The nanobody in this walk-through covers a patch on TusD, a sulfurtransferase complex subunit from Buchnera aphidicola; the chain shown may be only one of its domains. The patch is built from strands, loops and parts of helices. It mixes greasy isoleucine and phenylalanine with histidine, glutamine and several positively charged lysines and arginines, and it has a single acidic residue. Structures and outcomes here were all computed; nothing was measured in a laboratory.

Target sequence: MKYMLVITGPIYGNQNAITGLLFARNLFSSGNNISSIFFYCNGVTNANINYSPDYNEFNLLQAWIDLHKKFRVKLKICTSAALRRGVISNKKKNMNQISIHFQFIGLIEIVQEMKNCDRIIQF

Starting binder sequence: QVQLVESGGGLVQAGGSLRLSCAASGFTSDRYIFYWYRQAPGKEREWVAAINVGIERTEYADSVKGRFTISRDNAKNTVYLQMNSLKPEDTAVYYCYVAYLGTYWGQGTQVTVSA

The predicted pose of the binder on its target:
Amino acid sequence: MKYMLVITGPIYGNQNAITGLLFARNLFSSGNNISSIFFYCNGVTNANINYSPDYNEFNLLQAWIDLHKKFRVKLKICTSAALRRGVISNKKKNMNQISIHFQFIGLIEIVQEMKNCDRIIQF
Amino acid sequence: QVQLVESGGGLVQAGGSLRLSCAASGFTSDRYIFYWYRQAPGKEREWVAAINVGIERTEYADSVKGRFTISRDNAKNTVYLQMNSLKPEDTAVYYCYVAYLGTYWGQGTQVTVSA
Repeated sequence: MKYMLVITGPIYGNQNAITGLLFARNLFSSGNNISSIFFYCNGVTNANINYSPDYNEFNLLQAWIDLHKKFRVKLKICTSAALRRGVISNKKKNMNQISIHFQFIGLIEIVQEMKNCDRIIQF
Repeated sequence: QVQLVESGGGLVQAGGSLRLSCAASGFTSDRYIFYWYRQAPGKEREWVAAINVGIERTEYADSVKGRFTISRDNAKNTVYLQMNSLKPEDTAVYYCYVAYLGTYWGQGTQVTVSA
């Protein structure tokens, strides 16, 4: 079964994004596929490389990156939601707040991908 | 339709250099990430280097930092992996991989580093 996960929960402040991560891990262990994980609304903060957990706290950004590296699941960040929240990359100013493992995507492209998924689950 | 063609593999002595190429076609935007992966005999395919075209940033696996350089020719949509100071443990099939709207792999190119 092919899934898309939509993460609207922020990297810090509630448990929605980490719940989404745990669900994604369970999907892969159960033999399901995840087409991509789409970060939207406050979920775009999950891609921010300036996130700095305390040394005793779970590093959710690294957990997303590890999931991507292990299973090659695509990590996609909504361009407009990221801009509205100051999660940006400016090529000309050599300024980057986003992990390289996250891909900017627009609404038209993500909707096309959703058509090819069996289930879409939001966190 | 997206196509990936690797080239530049071969046999080289330890300490030598090779430059791999991945020619890509069929993209409609610059919102993609190029990866190089490699697979040694009897091992799982491992990540080597990445270039995020959309944000123009690169990252390397610890085992190759300082020795390998990933780069892109903007005009030809071709990604390179410059491999310097090669070691026998770098022997593997090297794959170009692209994350875009879908997932695309090249056929692989063999790199063999003799002692």

Residues are numbered sequentially along each chain, not by an antibody scheme. Each design was compared with the best design so far, which at first was the starting binder.

## Design 1: positions 31 and 55

The changes were Arg31→Asn in CDR1 and Ile55→Phe in CDR2. The starting binder had no dependable predicted placement, so the old contacts cannot be described. With both changes in place, the target was predicted to be engaged better than by the starting binder, and both were carried forward. In the new model, Phe55 lay against the target's Ser89, Ile98, Ile100, Phe102 and Phe104. Asn31 rested on Phe104, and its backbone hydrogen-bonded to Gln103. A large aromatic side chain probably suits this mostly nonpolar spot, though the pair was not separated.

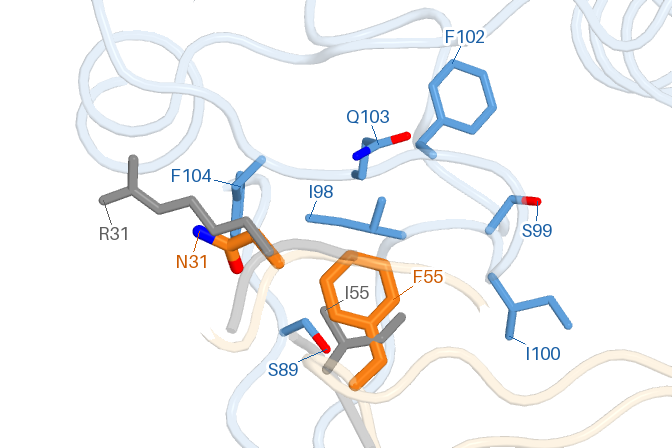
Arg31→Asn and Ile55→Phe near target residues Ile98, Ile100, Gln103 and Phe104, with the old side chains gray, the new ones orange and the target's residues blue. Here and below, any dashes link polar atoms that lie close in one sampled model; the description keeps to bonds found in a majority of the models.

## Design 2: positions 59 and 97

Here Glu59→Ser in CDR2 met Tyr97→Gln in CDR3. Glu59 had formed a salt bridge with the target's Lys69, a hydrogen bond with His101 and a contact with Ile100. Tyr97 had covered Arg72 and hydrogen-bonded to its backbone. If these two changes were introduced, predicted binding would weaken, so neither was kept. The variant had no reliable pose, hence no new contacts to read. One likely factor is that serine has no charge to pair with Lys69.

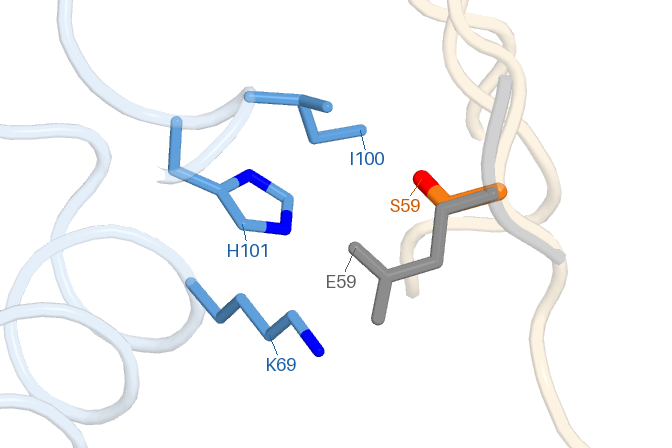
Glu59→Ser, laid onto the earlier design's pose, near target residues Lys69, Ile100 and His101.

## Design 3: positions 55 and 101

Phe55→Ile restored the starting residue in CDR2, and Leu101→Phe altered CDR3. Phe55 had been spread over the target's isoleucines and phenylalanines. Leu101 had touched Glu109, while its backbone hydrogen-bonded to Lys76. Should both changes be made, recognition was expected to deteriorate, and the best design so far stood. No trustworthy contacts emerged for the variant. Isoleucine lacks phenylalanine's broad aromatic face, which may have cost nonpolar contact, but Leu101→Phe could share the blame.

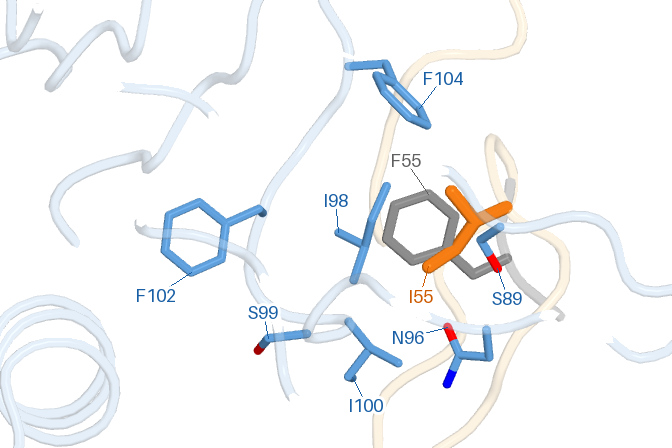
Phe55→Ile near target residues Ser89, Ile98, Ile100, Phe102 and Phe104.

## Design 4: positions 35 and 97

The changes were Tyr35→Gln in CDR1 and Tyr97→Ser in CDR3. Tyr35 had hydrogen-bonded to the target's His68 and His101 and lain against His68. Tyr97 had its usual place on Arg72. Of the two, the best design so far and this variant, the better predicted binder was the former, by a large margin. The variant's placement was too uncertain to show new contacts. Serine is small and has no ring to cover Arg72, a plausible part of the loss.

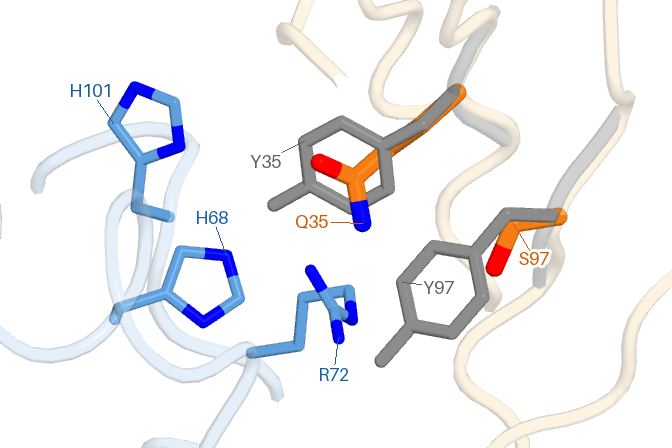
Tyr35→Gln and Tyr97→Ser, laid onto the earlier design's pose, near target residues His68, Arg72 and His101.

## Design 5: positions 35, 56, 57 and 97

Four changes came together: Tyr35→Asn, Glu56→Asn, Arg57→Asn and Tyr97→Trp. Tyr35 and Tyr97 had the contacts just described. Glu56 had paired its charge with the target's Lys91, and Arg57 had rested on Asn96 and Ile100 while its side chain hydrogen-bonded to the backbone of Ile98. With all four in place, the target was predicted to be engaged far worse than by the best design so far, which was retained. No dependable pose remained. Asparagine is much shorter than arginine, so lost reach at position 57 may have contributed; the four effects cannot be untangled.

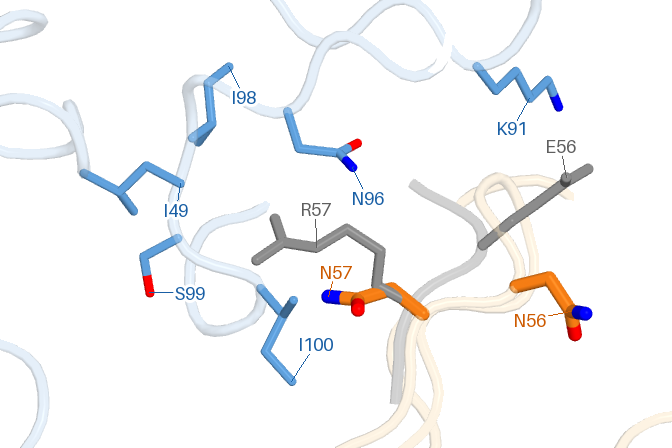
Glu56→Asn and Arg57→Asn, laid onto the earlier design's pose, near target residues Lys91, Asn96, Ile98 and Ile100.

## Design 6: positions 31, 32, 55 and 103

This design combined Asn31→Val, Tyr32→His, Phe55→Lys and Thr103→Asp. Asn31 had touched Phe104 and bonded through its backbone to Gln103. Tyr32 had only grazed Gln103, and Thr103 had only grazed Lys74. Phe55 still filled the greasy spot on the target. If the four changes were introduced, predicted binding would weaken greatly, and none was kept. The model offered no settled contacts. A charged lysine is a poor match for the nonpolar surroundings of position 55, which may be one cause among several.

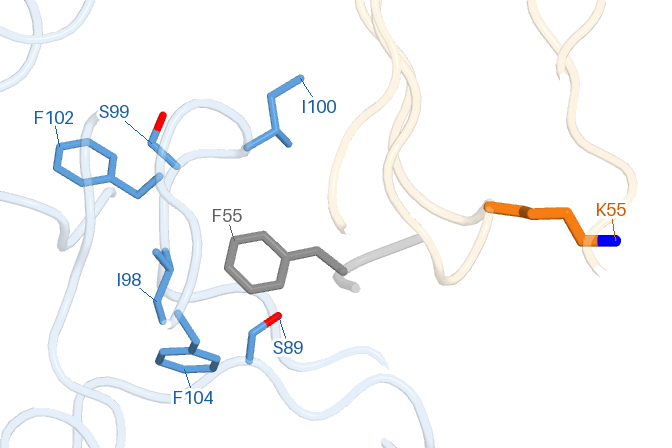
Phe55→Lys, laid onto the earlier design's pose, near target residues Ile98, Ile100, Phe102 and Phe104.

## Design 7: positions 56 and 99

Glu56→Gln removed a charge in CDR2, and Ala99→Ser added a hydroxyl in CDR3. Glu56 had touched and salt-bridged the target's Lys91; Ala99 had hydrogen-bonded to Gln103 through its backbone. Should both changes be made, recognition was expected to continue about the same, so the best design so far was not replaced. Gln56 kept its contact with Lys91 but lost the salt bridge. Ser99 kept the backbone bond and added another hydrogen bond to Gln103. Elsewhere, Ile33 gained contact with Gln103, while Tyr100 lost its backbone bond there. These gains and losses may have roughly cancelled.

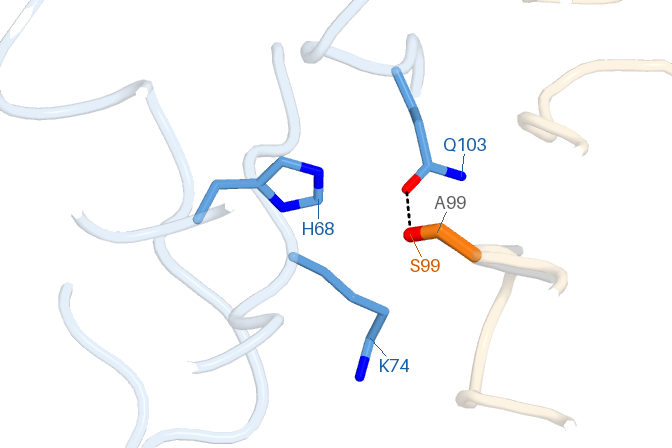
Ala99→Ser near target residues His68, Lys74 and Gln103.

## Design 8: positions 33 and 57

The changes were Ile33→Val in CDR1 and Arg57→Tyr in CDR2. Ile33 had lain against the target's His101, and Arg57 had held Asn96, Ile98 and Ile100 as before. Of the two, the best design so far and the variant, the better predicted binder was clearly the former, by a wide gap. The variant had no reliable interface to inspect. Tyrosine is bulkier and more rigid than arginine and may not follow the same surface, though the trimmed Ile33 could also matter.

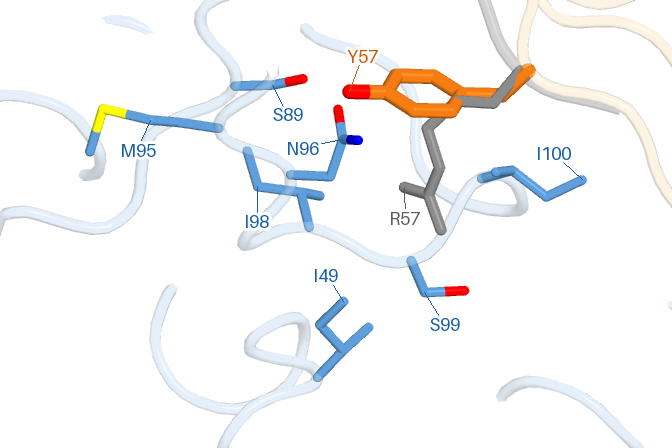
Arg57→Tyr, laid onto the earlier design's pose, near target residues Asn96, Ile98 and Ile100.

## Design 9: positions 99 and 102

Ala99→Val and Gly102→Asp both fell in CDR3. Ala99 had offered its backbone to Gln103, and Gly102 had just brushed Lys74. With this pair in place, the target was predicted to be engaged far better than by the best design so far, and both changes were carried forward. Val99 kept the backbone bond and gained contact with Lys74; Asp102 still only brushed that lysine. Asn31's side chain also gained a hydrogen bond to the backbone of Phe104. Extra nonpolar bulk at 99 and a negative charge near Lys74 could both have helped, but their shares are unknown.

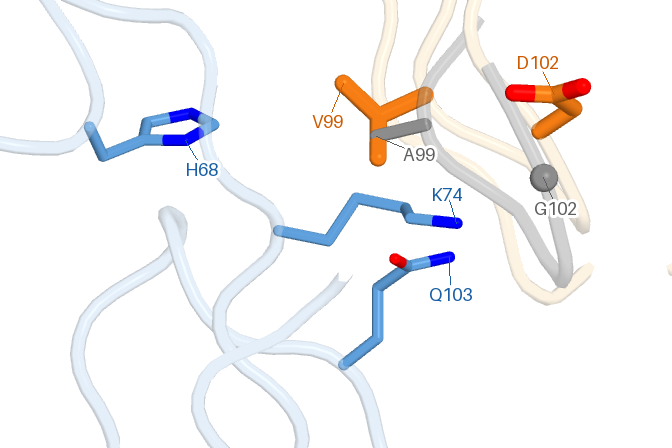
Ala99→Val and Gly102→Asp near target residues His68, Lys74 and Gln103.

## Design 10: positions 35 and 101

Tyr35→Asn returned, this time with Leu101→His. Tyr35 had hydrogen-bonded to and lain against the target's His68 and His101. Leu101 had bonded through its backbone to Lys74. If the two changes were introduced, predicted binding would improve, and both were kept. Asn35 had only slight contact with His68, while His101 of the binder kept the backbone bond to Lys74. Binder residues Tyr37, Trp47 and Val99 gained contacts with Arg72, His101 and Gln103 of the target, respectively. The smaller Asn35 may have left room for such adjustments, though this is uncertain.

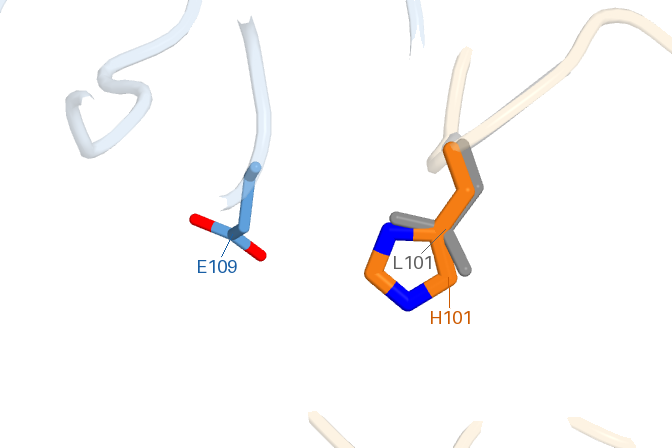
Leu101→His near target residue Glu109.

## Design 11: positions 57 and 100

Arg57→Asn was tried again, now with Tyr100→His in CDR3. Arg57 had kept its contacts with Asn96, Ile98 and Ile100, and Tyr100 had bonded through its backbone to the target's Lys76 and Gln103. Should both changes be made, recognition was expected to deteriorate severely, so neither was adopted. No pose could be trusted. Asparagine's shorter reach is again a reasonable suspect; Tyr100's backbone bonds do not explain why its side chain would matter.

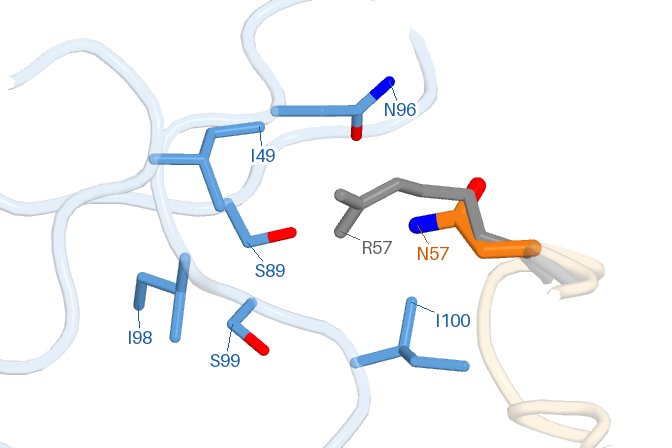
Arg57→Asn, laid onto the earlier design's pose, near target residues Asn96, Ile98 and Ile100.

## Design 12: positions 52 and 100

The changes were Asn52→Met in CDR2 and Tyr100→Leu in CDR3. Asn52 had rested on the target's Ile100, and its side chain had hydrogen-bonded to the backbones of Ile100 and Phe102. Tyr100 again contributed backbone bonds. Of the two, the best design so far and the variant, the better predicted binder was the former by a large margin. The variant's contacts were unresolved. Methionine cannot replace asparagine's polar side-chain bonds, which probably hurt, although Tyr100→Leu was not tested apart.

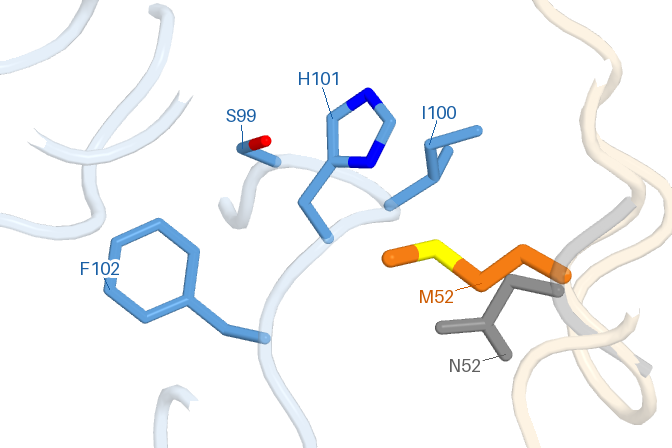
Asn52→Met, laid onto the earlier design's pose, near target residues Ile100, His101 and Phe102.

## Design 13: positions 35, 55, 58 and 99

This design joined Asn35→Tyr, Phe55→Leu, Thr58→Ser and Val99→Ile. Asn35 and Thr58 had made only slight contact, with His68 and Ile100. Phe55 had covered Ser89, Ile98, Ile100 and Phe104, and Val99 had held Lys74 and Gln103. With all four in place, the target was predicted to be engaged far worse than by the best design so far, which remained unchanged. Tyr35 regained its histidine contacts, but Leu55 only skimmed its neighbors, Ile99 lost Gln103, and Glu59 lost its salt bridge with Lys69. Leucine's lack of an aromatic ring may explain the weaker cover at 55, not necessarily the whole result.

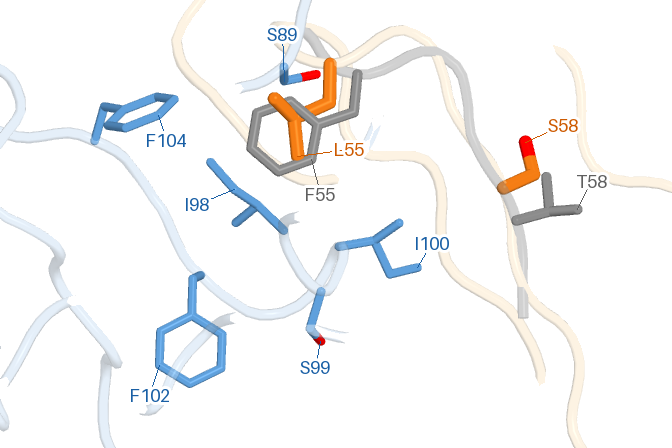
Phe55→Leu and Thr58→Ser near target residues Ser89, Ile98, Ile100 and Phe104.

## Design 14: positions 32 and 58

Tyr32→Arg in CDR1 was paired with Thr58→Ala in CDR2. Tyr32 had slight contact with the target's Gln103, and Thr58 had slight contact with Ile100. If both were introduced, predicted binding would weaken greatly, and neither was kept. The new residues touched the same places just as lightly. The visible losses lay elsewhere: Glu59 gave up its salt bridge with Lys69 and its contact with His101, and Tyr100 lost its backbone bond to Gln103. Why these changes would cause that is not clear from the contacts.

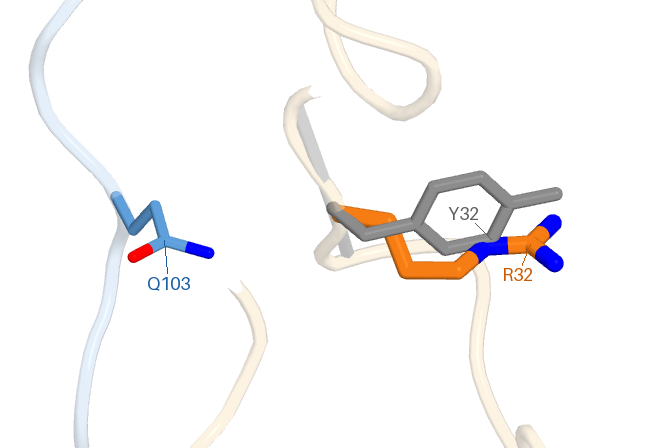
Tyr32→Arg near target residue Gln103.

## Design 15: positions 29, 32, 53 and 101

The changes were Ser29→Asp, Tyr32→Arg, Val53→Ile and His101→Lys. Ser29 and Val53 had no steady contact with the target, Tyr32 grazed Gln103, and the binder's His101 bonded through its backbone to Lys74. Should all four be made, recognition was expected to improve, and all were carried forward. Lys101 lost that backbone bond and lay loosely near the target's Lys74, Lys76 and Glu109. Its attraction to Glu109 might have helped, but the nearby lysines would oppose it, so the contacts leave the gain largely unexplained.

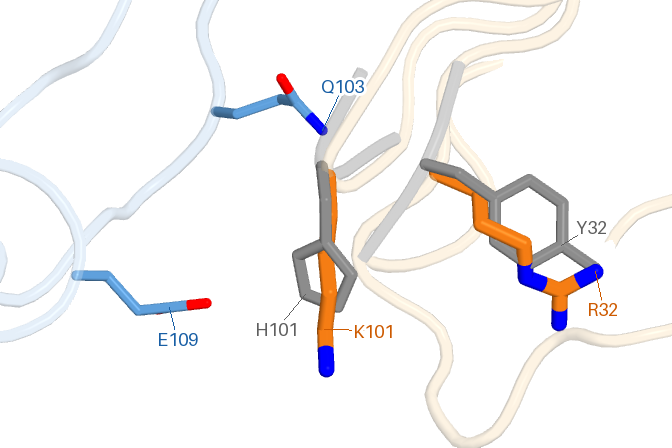
Tyr32→Arg and His101→Lys near target residues Gln103 and Glu109.

## Design 16: positions 35 and 99

The last design paired Asn35→Ser with Val99→Ile. Asn35 had touched His68 only lightly, and Val99 had lain against Lys74 and Gln103 while its backbone bonded to Gln103. Of the two, the best design so far and the variant, the better predicted binder was neither, so the former was retained. Ser35 had no steady contact, and Ile99 kept all of Val99's. Valine and isoleucine are similar nonpolar residues, which probably explains the easy exchange at 99.

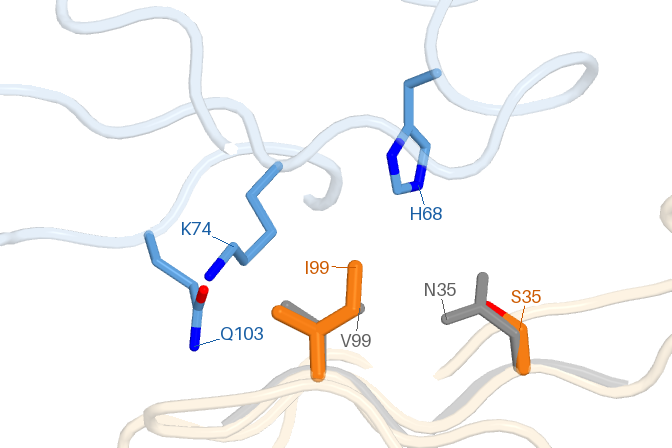
Asn35→Ser and Val99→Ile near target residues His68, Lys74 and Gln103.

## The overall best

The overall best was design 15, predicted to bind far better than the starting binder. It carried Asn31, Phe55, Val99, Asp102 and Asn35 from earlier rounds, plus Asp29, Arg32, Ile53 and Lys101.

Final binder sequence: QVQLVESGGGLVQAGGSLRLSCAASGFTDDNRIFNWYRQAPGKEREWVAAINIGFERTEYADSVKGRFTISRDNAKNTVYLQMNSLKPEDTAVYYCYVVYKDTYWGQGTQVTVSA

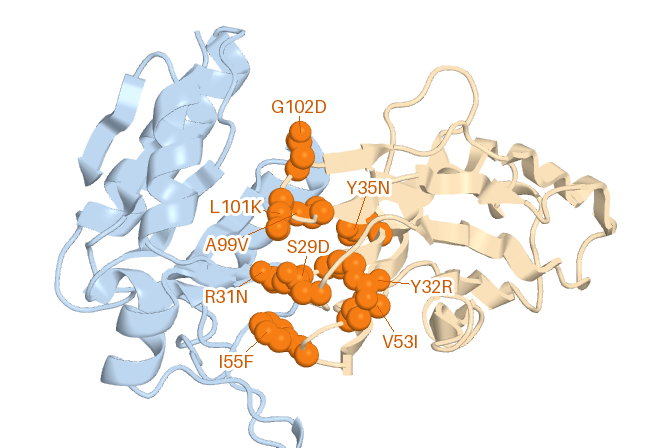
The whole final complex, with the target pale blue, the binder pale orange and the side chains that differ from the start shown as orange spheres.

## What this target wants from a binder

The predictions favored a large aromatic residue at binder position 55, over the target's Ile98, Ile100 and Phe104; isoleucine, leucine and lysine all appeared in weaker designs, though always with other changes. Beside it, they favored Arg57 and Asn52, whose side chains reached the target's backbone, and advised against asparagine or tyrosine at 57 and methionine at 52.

Glu59 suited Lys69, and Tyr97 suited Arg72; replacements at both were best avoided. Glu56 paired with Lys91, but glutamine there was tolerated in one design. Position 99 favored a compact nonpolar residue, valine or isoleucine, against Lys74 and Gln103. Asp102 may have helped near Lys74.

Position 35 depended on its setting: asparagine or serine served in later designs. Tyr100 and Thr58 seemed worth keeping, for reasons the contacts did not reveal. Arg32 appeared in both a weaker and a stronger design, so it cannot be judged alone. Most changes came in groups, so these are leanings to test singly, not rules.